Edits to a nanobody directed against a C_GCAxxG_C_C family protein

The target was a C_GCAxxG_C_C family protein: MGQNNDVCQECLRYYNSGKTGGLNCAESTLKGVATYLGLESDAIYRIATPFGGGLARNGYLCGSLAAGLMLIGLKYGRTSPDQERKVANDQADLLLKKFMAEYGTINCRELTGIDLKDPTQVKEKKQQVHETVCRPLVANVCRWVTEILSAE

The starting nanobody, numbered sequentially rather than by an antibody scheme, was: QVQLVESGGGLVQAGGSLRLSCAASGRTSSIAVMAWFRRAPGKEREFVAAIHVVFGIEYYTDSVKGRFTISRDHAKNTVSLQMNSLRPEDTAVYYCAARFKGPENVGIYGSWGQGTRVTVSA

Modelled complex:
Amino acid sequence: MGQNNDVCQECLRYYNSGKTGGLNCAESTLKGVATYLGLESDAIYRIATPFGGGLARNGYLCGSLAAGLMLIGLKYGRTSPDQERKVANDQADLLLKKFMAEYGTINCRELTGIDLKDPTQVKEKKQQVHETVCRPLVANVCRWVTEILSAE
Amino acid sequence: QVQLVESGGGLVQAGGSLRLSCAASGRTSSIAVMAWFRRAPGKEREFVAAIHVVFGIEYYTDSVKGRFTISRDHAKNTVSLQMNSLRPEDTAVYYCAARFKGPENVGIYGSWGQGTRVTVSA
Repeated sequence: MGQNNDVCQECLRYYNSGKTGGLNCAESTLKGVATYLGLESDAIYRIATPFGGGLARNGYLCGSLAAGLMLIGLKYGRTSPDQERKVANDQADLLLKKFMAEYGTINCRELTGIDLKDPTQVKEKKQQVHETVCRPLVANVCRWVTEILSAE
Repeated sequence: QVQLVESGGGLVQAGGSLRLSCAASGRTSSIAVMAWFRRAPGKEREFVAAIHVVFGIEYYTDSVKGRFTISRDHAKNTVSLQMNSLRPEDTAVYYCAARFKGPENVGIYGSWGQGTRVTVSA
């Protein structure tokens, strides 16, 4: 509760209300969890940028979920075909099960109901969707992935 | 409330090897990074190596890359520094340090051991 609430607040601190200085859902999840756990790497954080808005604002895979999987890969991933991939995939399945149980879909468009490439919808709906859908979602993903990464 | 105790220091000839160990006790689940620093006579304390507790990423200062290896035994809450191909300039008191989780602790080591002396003779 306390520790997981702290990581959620860190992620949401980066995930501002769409101000120019705010990070996107993928960046906020990746940097927020990693920084909370004591990792500093700008090179790693840059990887998340094109995952925002469901893969470059196309409404596909949820950017926060993608960043959660990146974090799992950072701990459990491999760099050689001689290394096992099962642990990374098993841990990823834990996150995916929690996400699907809560939301029923992994698609940004289905989660948000907004076409981010439509300027009119962005002006009219993005702030409300950000506050009522994406911020709570980022908080959940950050909590879930931190629990997974902290398990021994 | 984390206590760190170093061991394994001593006298060794140049070219030799030595393994340092650091045992952590207390609220060890709060640790994000375990690190080694050293202080040579007449010099300021400098970073040597670190390992991230969750992600396992290892960091080394340039002068020890390829010679020193940091490792962690999760079950024993210990971190070790294997020091090979030692040189007289590696002579120093070596300190174990811990950086805690949380964004407020970035760049700050909140717990330190008392140090263990390593002397490398020519």

All structures and outcomes described here were computed, and none was measured experimentally.

The first design carried A32L in CDR1, where the binder's alanine only grazed target L37 and G38. It was predicted to bind worse than the starting nanobody, which remained the running best. No reliable pose was obtained, possibly because leucine needed more room than this spot offered.

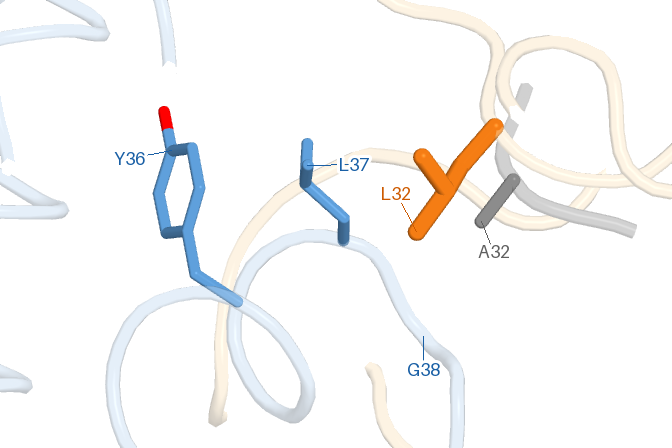
A32L is shown with target Y36, L37 and G38, with the old side chain in gray, the new one in orange and target residues in blue. The close-ups each come from a single predicted structure, whose polar contacts are dashed; the text counts only contacts that most of the models share.

F55V+I57V shortened two CDR2 side chains. F55 had rested against target L37, L39, L74, K75 and L149, and I57 against L39. The pair was predicted to impair binding and was dropped. The nanobody could not be placed with confidence. Valines may have covered too little of this leucine-rich patch, although the two edits were not separated.

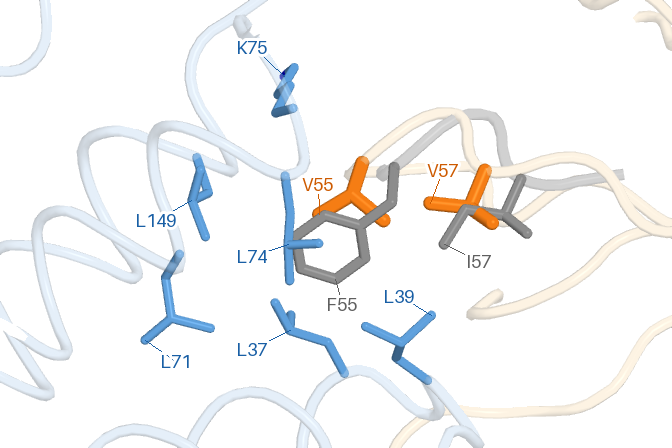
F55V+I57V is shown with target L37, L39, L71, L74, K75 and L149.

I57F+E104S replaced the isoleucine lying against target L39 and a CDR3 glutamate that had no consistent target contact. The result was a predicted gain, and this design became the running best. F57 still met L39, while S104 brushed target E10. Elsewhere, binder H52 gained a hydrogen bond to the target G38 backbone, K101 gained contact with target Y36, and P103 loosened from E10. An aromatic ring may have covered L39 more fully, but neither edit could be credited alone.

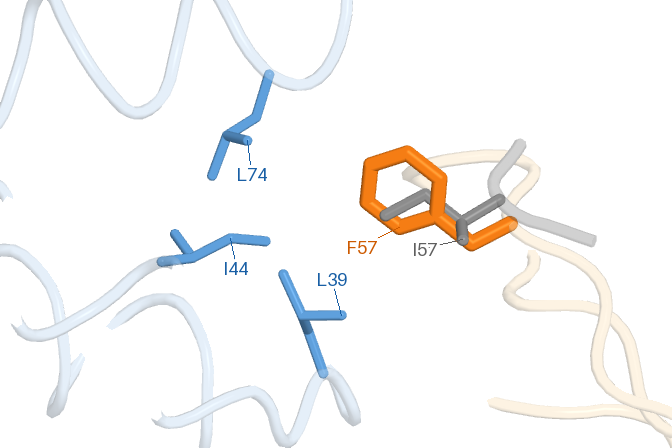
I57F is shown with target L39, I44 and L74.

I108S altered a CDR3 residue that did not steadily touch the target. It was predicted to be tolerated, without benefit, and was not kept. Serine formed no lasting contact either, consistent with a position outside the interface.

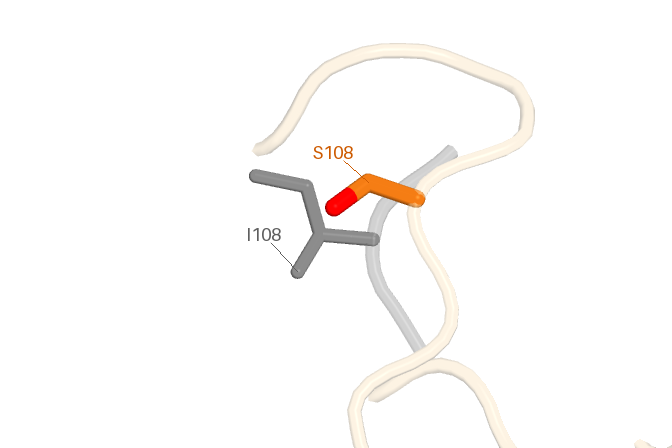
I108S is shown, with no target residue near enough to be drawn.

In F55L+P103N, the edited residues were the phenylalanine on the target's leucine-rich patch and a CDR3 proline in light contact with target E10 and Y36. A large predicted loss followed, and the design was discarded. It had no dependable pose. Loss of the aromatic surface, loss of proline's restraint on the loop, or both could have been responsible.

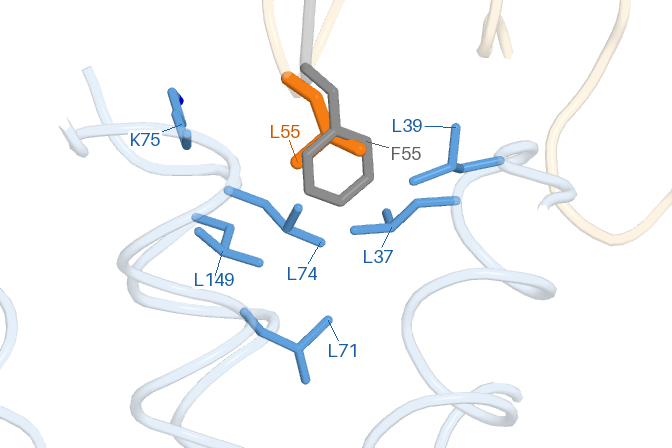
F55L is shown with target L37, L39, L71, L74, K75 and L149.

G102E added an acidic side chain to a CDR3 glycine that shared a backbone-to-backbone hydrogen bond with target Y36. The edit was predicted to be severely damaging and was not retained. The model gave no trustworthy placement. Such a close approach of two backbones may have left little room for a side chain, and nearby acidic target residues may have repelled the charge.

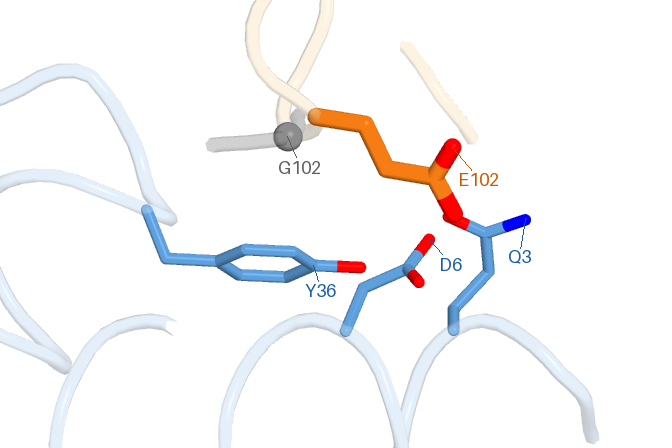
G102E, laid onto the earlier design's pose, is shown with target Q3, D6 and Y36.

G102L put a nonpolar side chain on the same backbone partner of target Y36. This was predicted to weaken binding, so glycine stayed. L102 kept the hydrogen bond and touched target E10, T35 and Y36, but binder H52 lost its bond to G38, and K101 and V106 lost their contacts with target Y36 and E40, respectively. Accommodating leucine apparently shifted the binder at a cost to the wider interface.

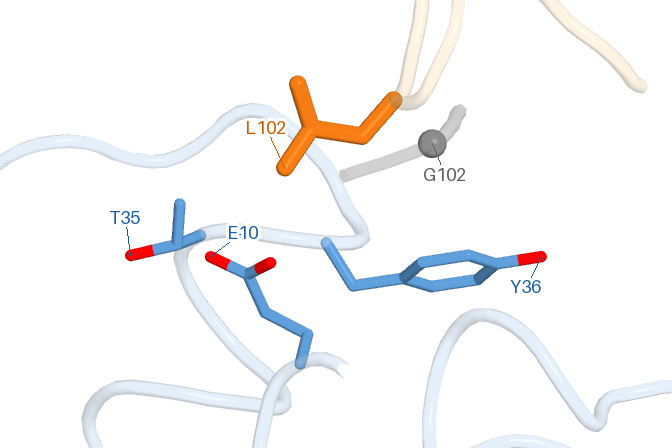
G102L is shown with target E10, T35 and Y36.

H52W enlarged a CDR2 residue that hydrogen-bonded to the target G38 backbone and lay against G38 and L39. The design was predicted to bind better and became the running best. W52 preserved those interactions, while binder A32 settled against target L37 and V54 against L149. The indole, which like histidine can donate a hydrogen bond, may have seated the neighbouring residues more closely.

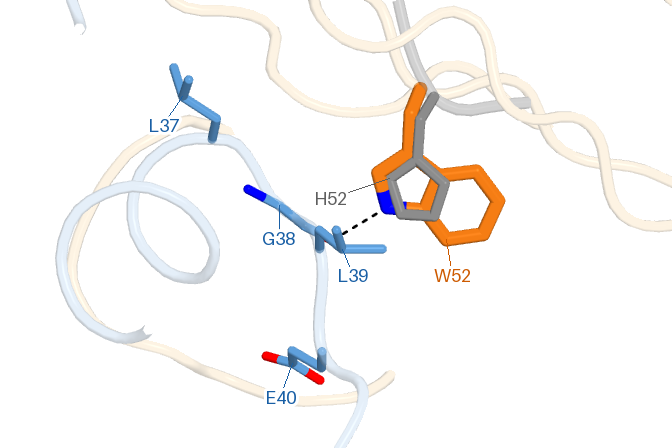
H52W is shown with target L37, G38, L39 and E40.

S104E+V106A changed two CDR3 neighbours of target E40, to which S104 was by now hydrogen-bonded and against which V106 rested. Predicted binding was essentially unchanged, and the running best stood. E104 had no persistent contact and A106 only skimmed E40. Binder P103 gained contact with target E10, while V33 lost contact with G38. The E40 interactions therefore seemed dispensable, unless the changes offset one another.

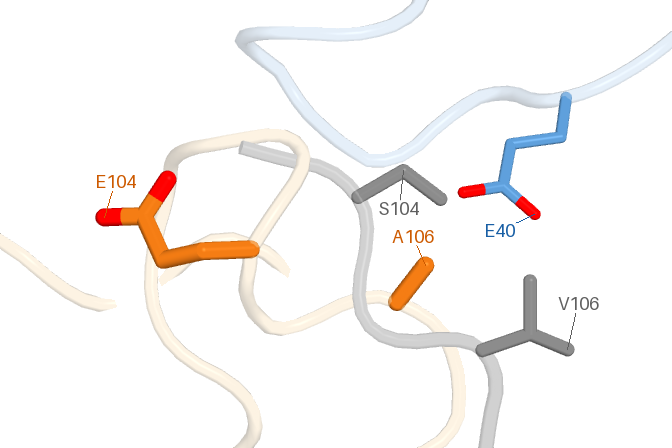
S104E+V106A is shown with target E40, with the old binder laid onto the new pose.

G102W placed the largest side chain on the glycine bonded to the target Y36 backbone. It was predicted to impair binding greatly and was rejected. No credible pose emerged. Acidic, aliphatic and aromatic replacements had now all fared worse than glycine, suggesting a need for its small size or backbone flexibility.

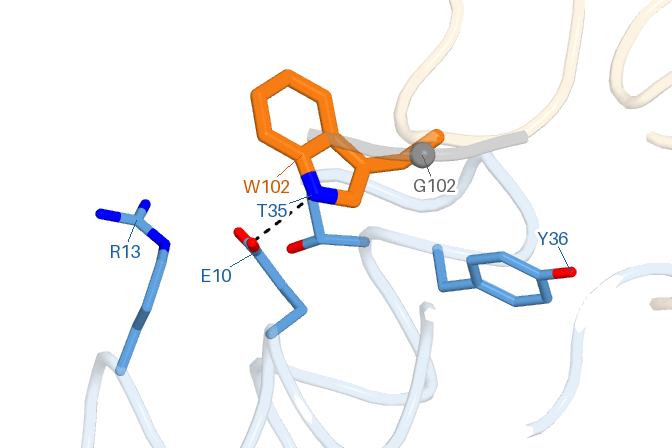
G102W is shown with target E10, R13, T35 and Y36.

V54E introduced a charge in CDR2, where valine had contacted target L37 and L149. The design was predicted to bind far worse, and valine was retained. The complex could not be modelled with confidence. A likely cause was the cost of removing water from a carboxylate pressed against leucines.

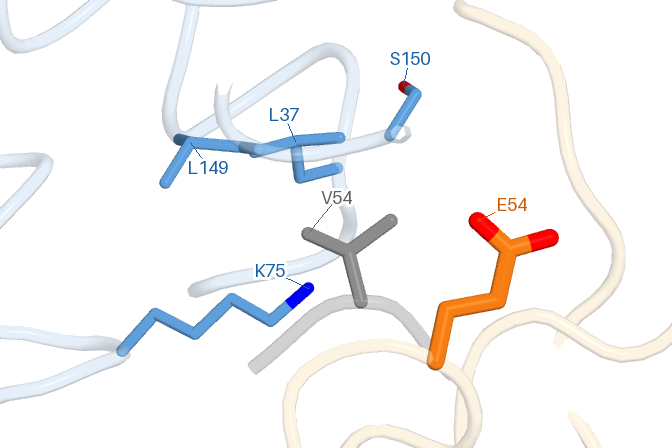
V54E is shown with target L37, K75, L149 and S150.

K101N shortened a CDR3 lysine that lay along target Y36 and L37. This gave a predicted loss and was not carried forward. N101 reached Y36 but no longer L37. The binder also lost the V33 contact with target G38 and the S104 bond to E40, although P103 gained contact with E10. Lysine's long hydrocarbon stem probably supplied packing that asparagine could not, and its charge may also have mattered.

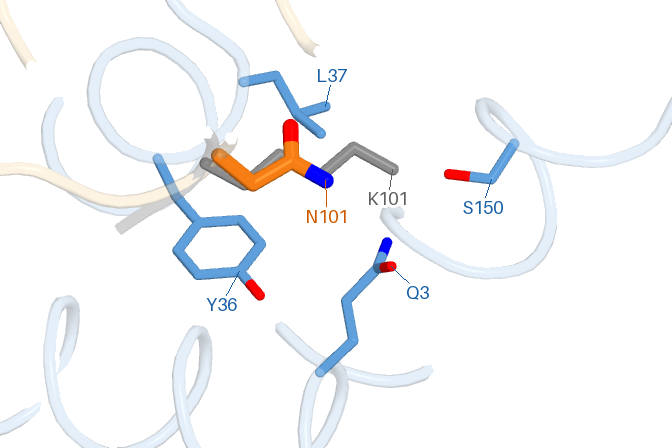
K101N is shown with target Q3, Y36, L37 and S150.

S29N edited a CDR1 serine that formed a backbone hydrogen bond with target Q3. The edit was predicted to be neutral and was left out. N29 made only glancing contact with Q3, and binder framework residue H74 lost its contact with target E152, so neither interaction appeared to contribute much.

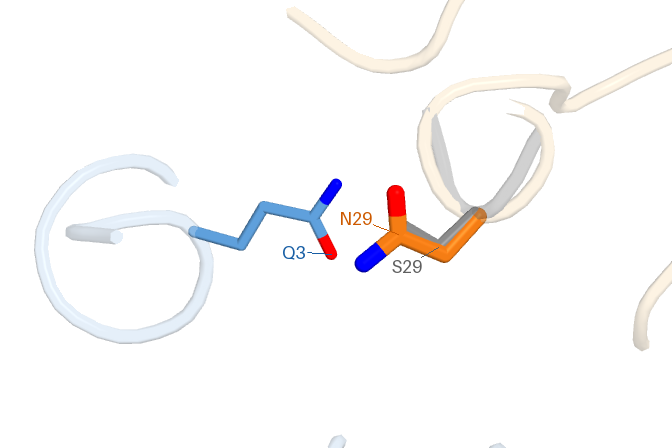
S29N is shown with target Q3.

S30H changed the adjacent serine, which scarcely reached target Q3. Binding was predicted to stay about the same, and the running best was kept. Histidine found no regular partner, as would be expected at the edge of an interface.

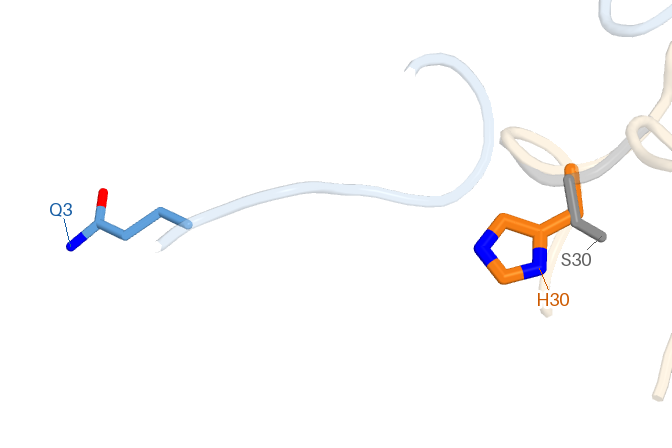
S30H is shown with target Q3.

F57I+F100L replaced two binder phenylalanines: F57, which now contacted target L39 and L74, and F100 in CDR3, which had no stable target contact. Together the edits were predicted to weaken binding, and neither was adopted. I57 retained L39 but lost L74, and L100 made no steady contact. Binder R99 gained a salt bridge with target E40 as S104 lost its bond there, and P103 gained contact with E10. The result fitted a preference for a ring at position 57, although F100 might have supported the loop's shape.

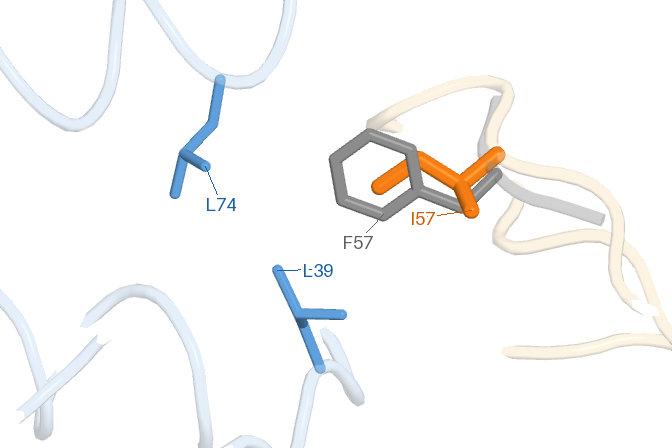
F57I is shown with target L39 and L74.

A32V modestly enlarged the CDR1 alanine that now sat against target L37. It was predicted to be damaging, and alanine remained. V32 contacted both L37 and G38, but binder F57 lost target L74. As with leucine earlier, the extra bulk may have kept the nanobody from seating fully.

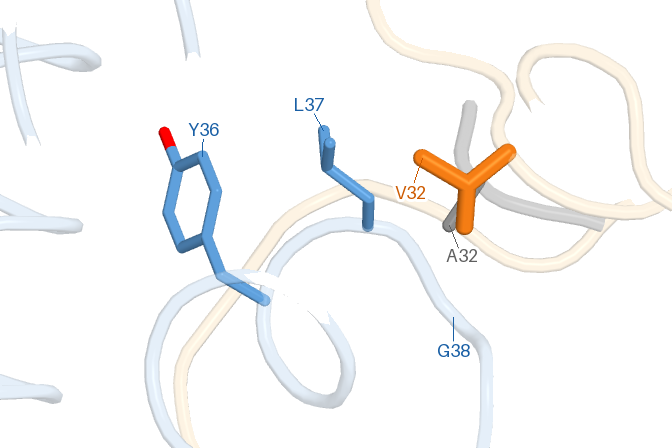
A32V is shown with target Y36, L37 and G38.

W52N put a small amide in place of the tryptophan that bonded to the target G38 backbone and rested on G38 and L39. The edit was predicted to improve binding and gave a new running best. N52 hydrogen-bonded to the backbones of both L37 and G38. The ring's packing disappeared, as did the contacts of binder A32 with L37 and V54 with L149. Since both a larger and a smaller residue had outperformed histidine, hydrogen-bond geometry probably mattered more here than size.

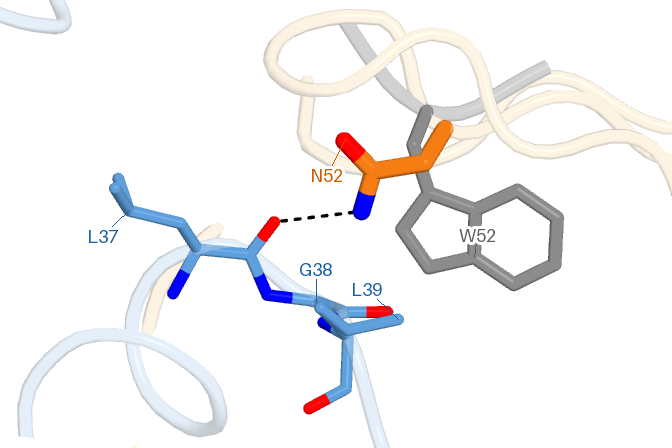
W52N is shown with target L37, G38 and L39.

The best design overall carried H52N+I57F+E104S. It was predicted to bind far better than the starting nanobody, and its interface was modelled with moderate confidence. Its sequence was: QVQLVESGGGLVQAGGSLRLSCAASGRTSSIAVMAWFRRAPGKEREFVAAINVVFGFEYYTDSVKGRFTISRDHAKNTVSLQMNSLRPEDTAVYYCAARFKGPSNVGIYGSWGQGTRVTVSA

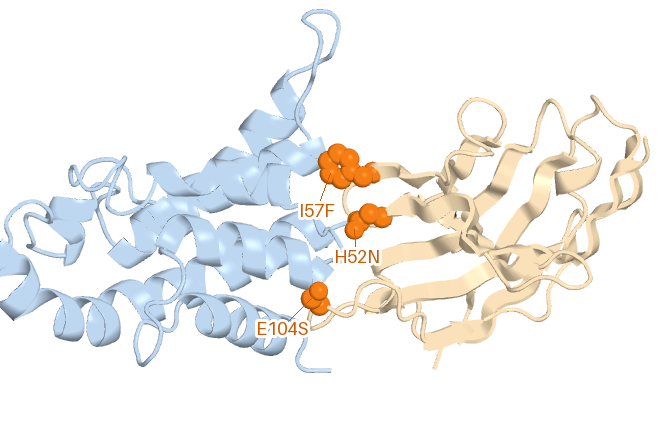
The whole final complex is shown with the target in pale blue, the binder in pale orange and the side chains that differ from the start as orange spheres.

The predictions favored a binder that covered the target's leucine-rich patch and hydrogen-bonded to its backbone from Y36 to G38. Coverage came from nonpolar CDR2 residues: V54 on target L37, F55 across L37, L39, L74, K75 and L149, and F57 on L39 and L74. Aromatic rings appeared preferable at 55 and 57, although both positions were only edited in pairs. The backbone bonds came from binder N52, R99 and G102, with asparagine the best residue tried at 52 and glycine the best at 102; R99 was never varied. A long side chain at 101 and a small one at 32 were also favored, whereas positions 29, 30, 104, 106 and 108 tolerated the edits tried. The changes to avoid, by these predictions, were a side chain at 102, a negative charge at 54, added bulk at 32, shortening of K101 and, less certainly, loss of either CDR2 phenylalanine.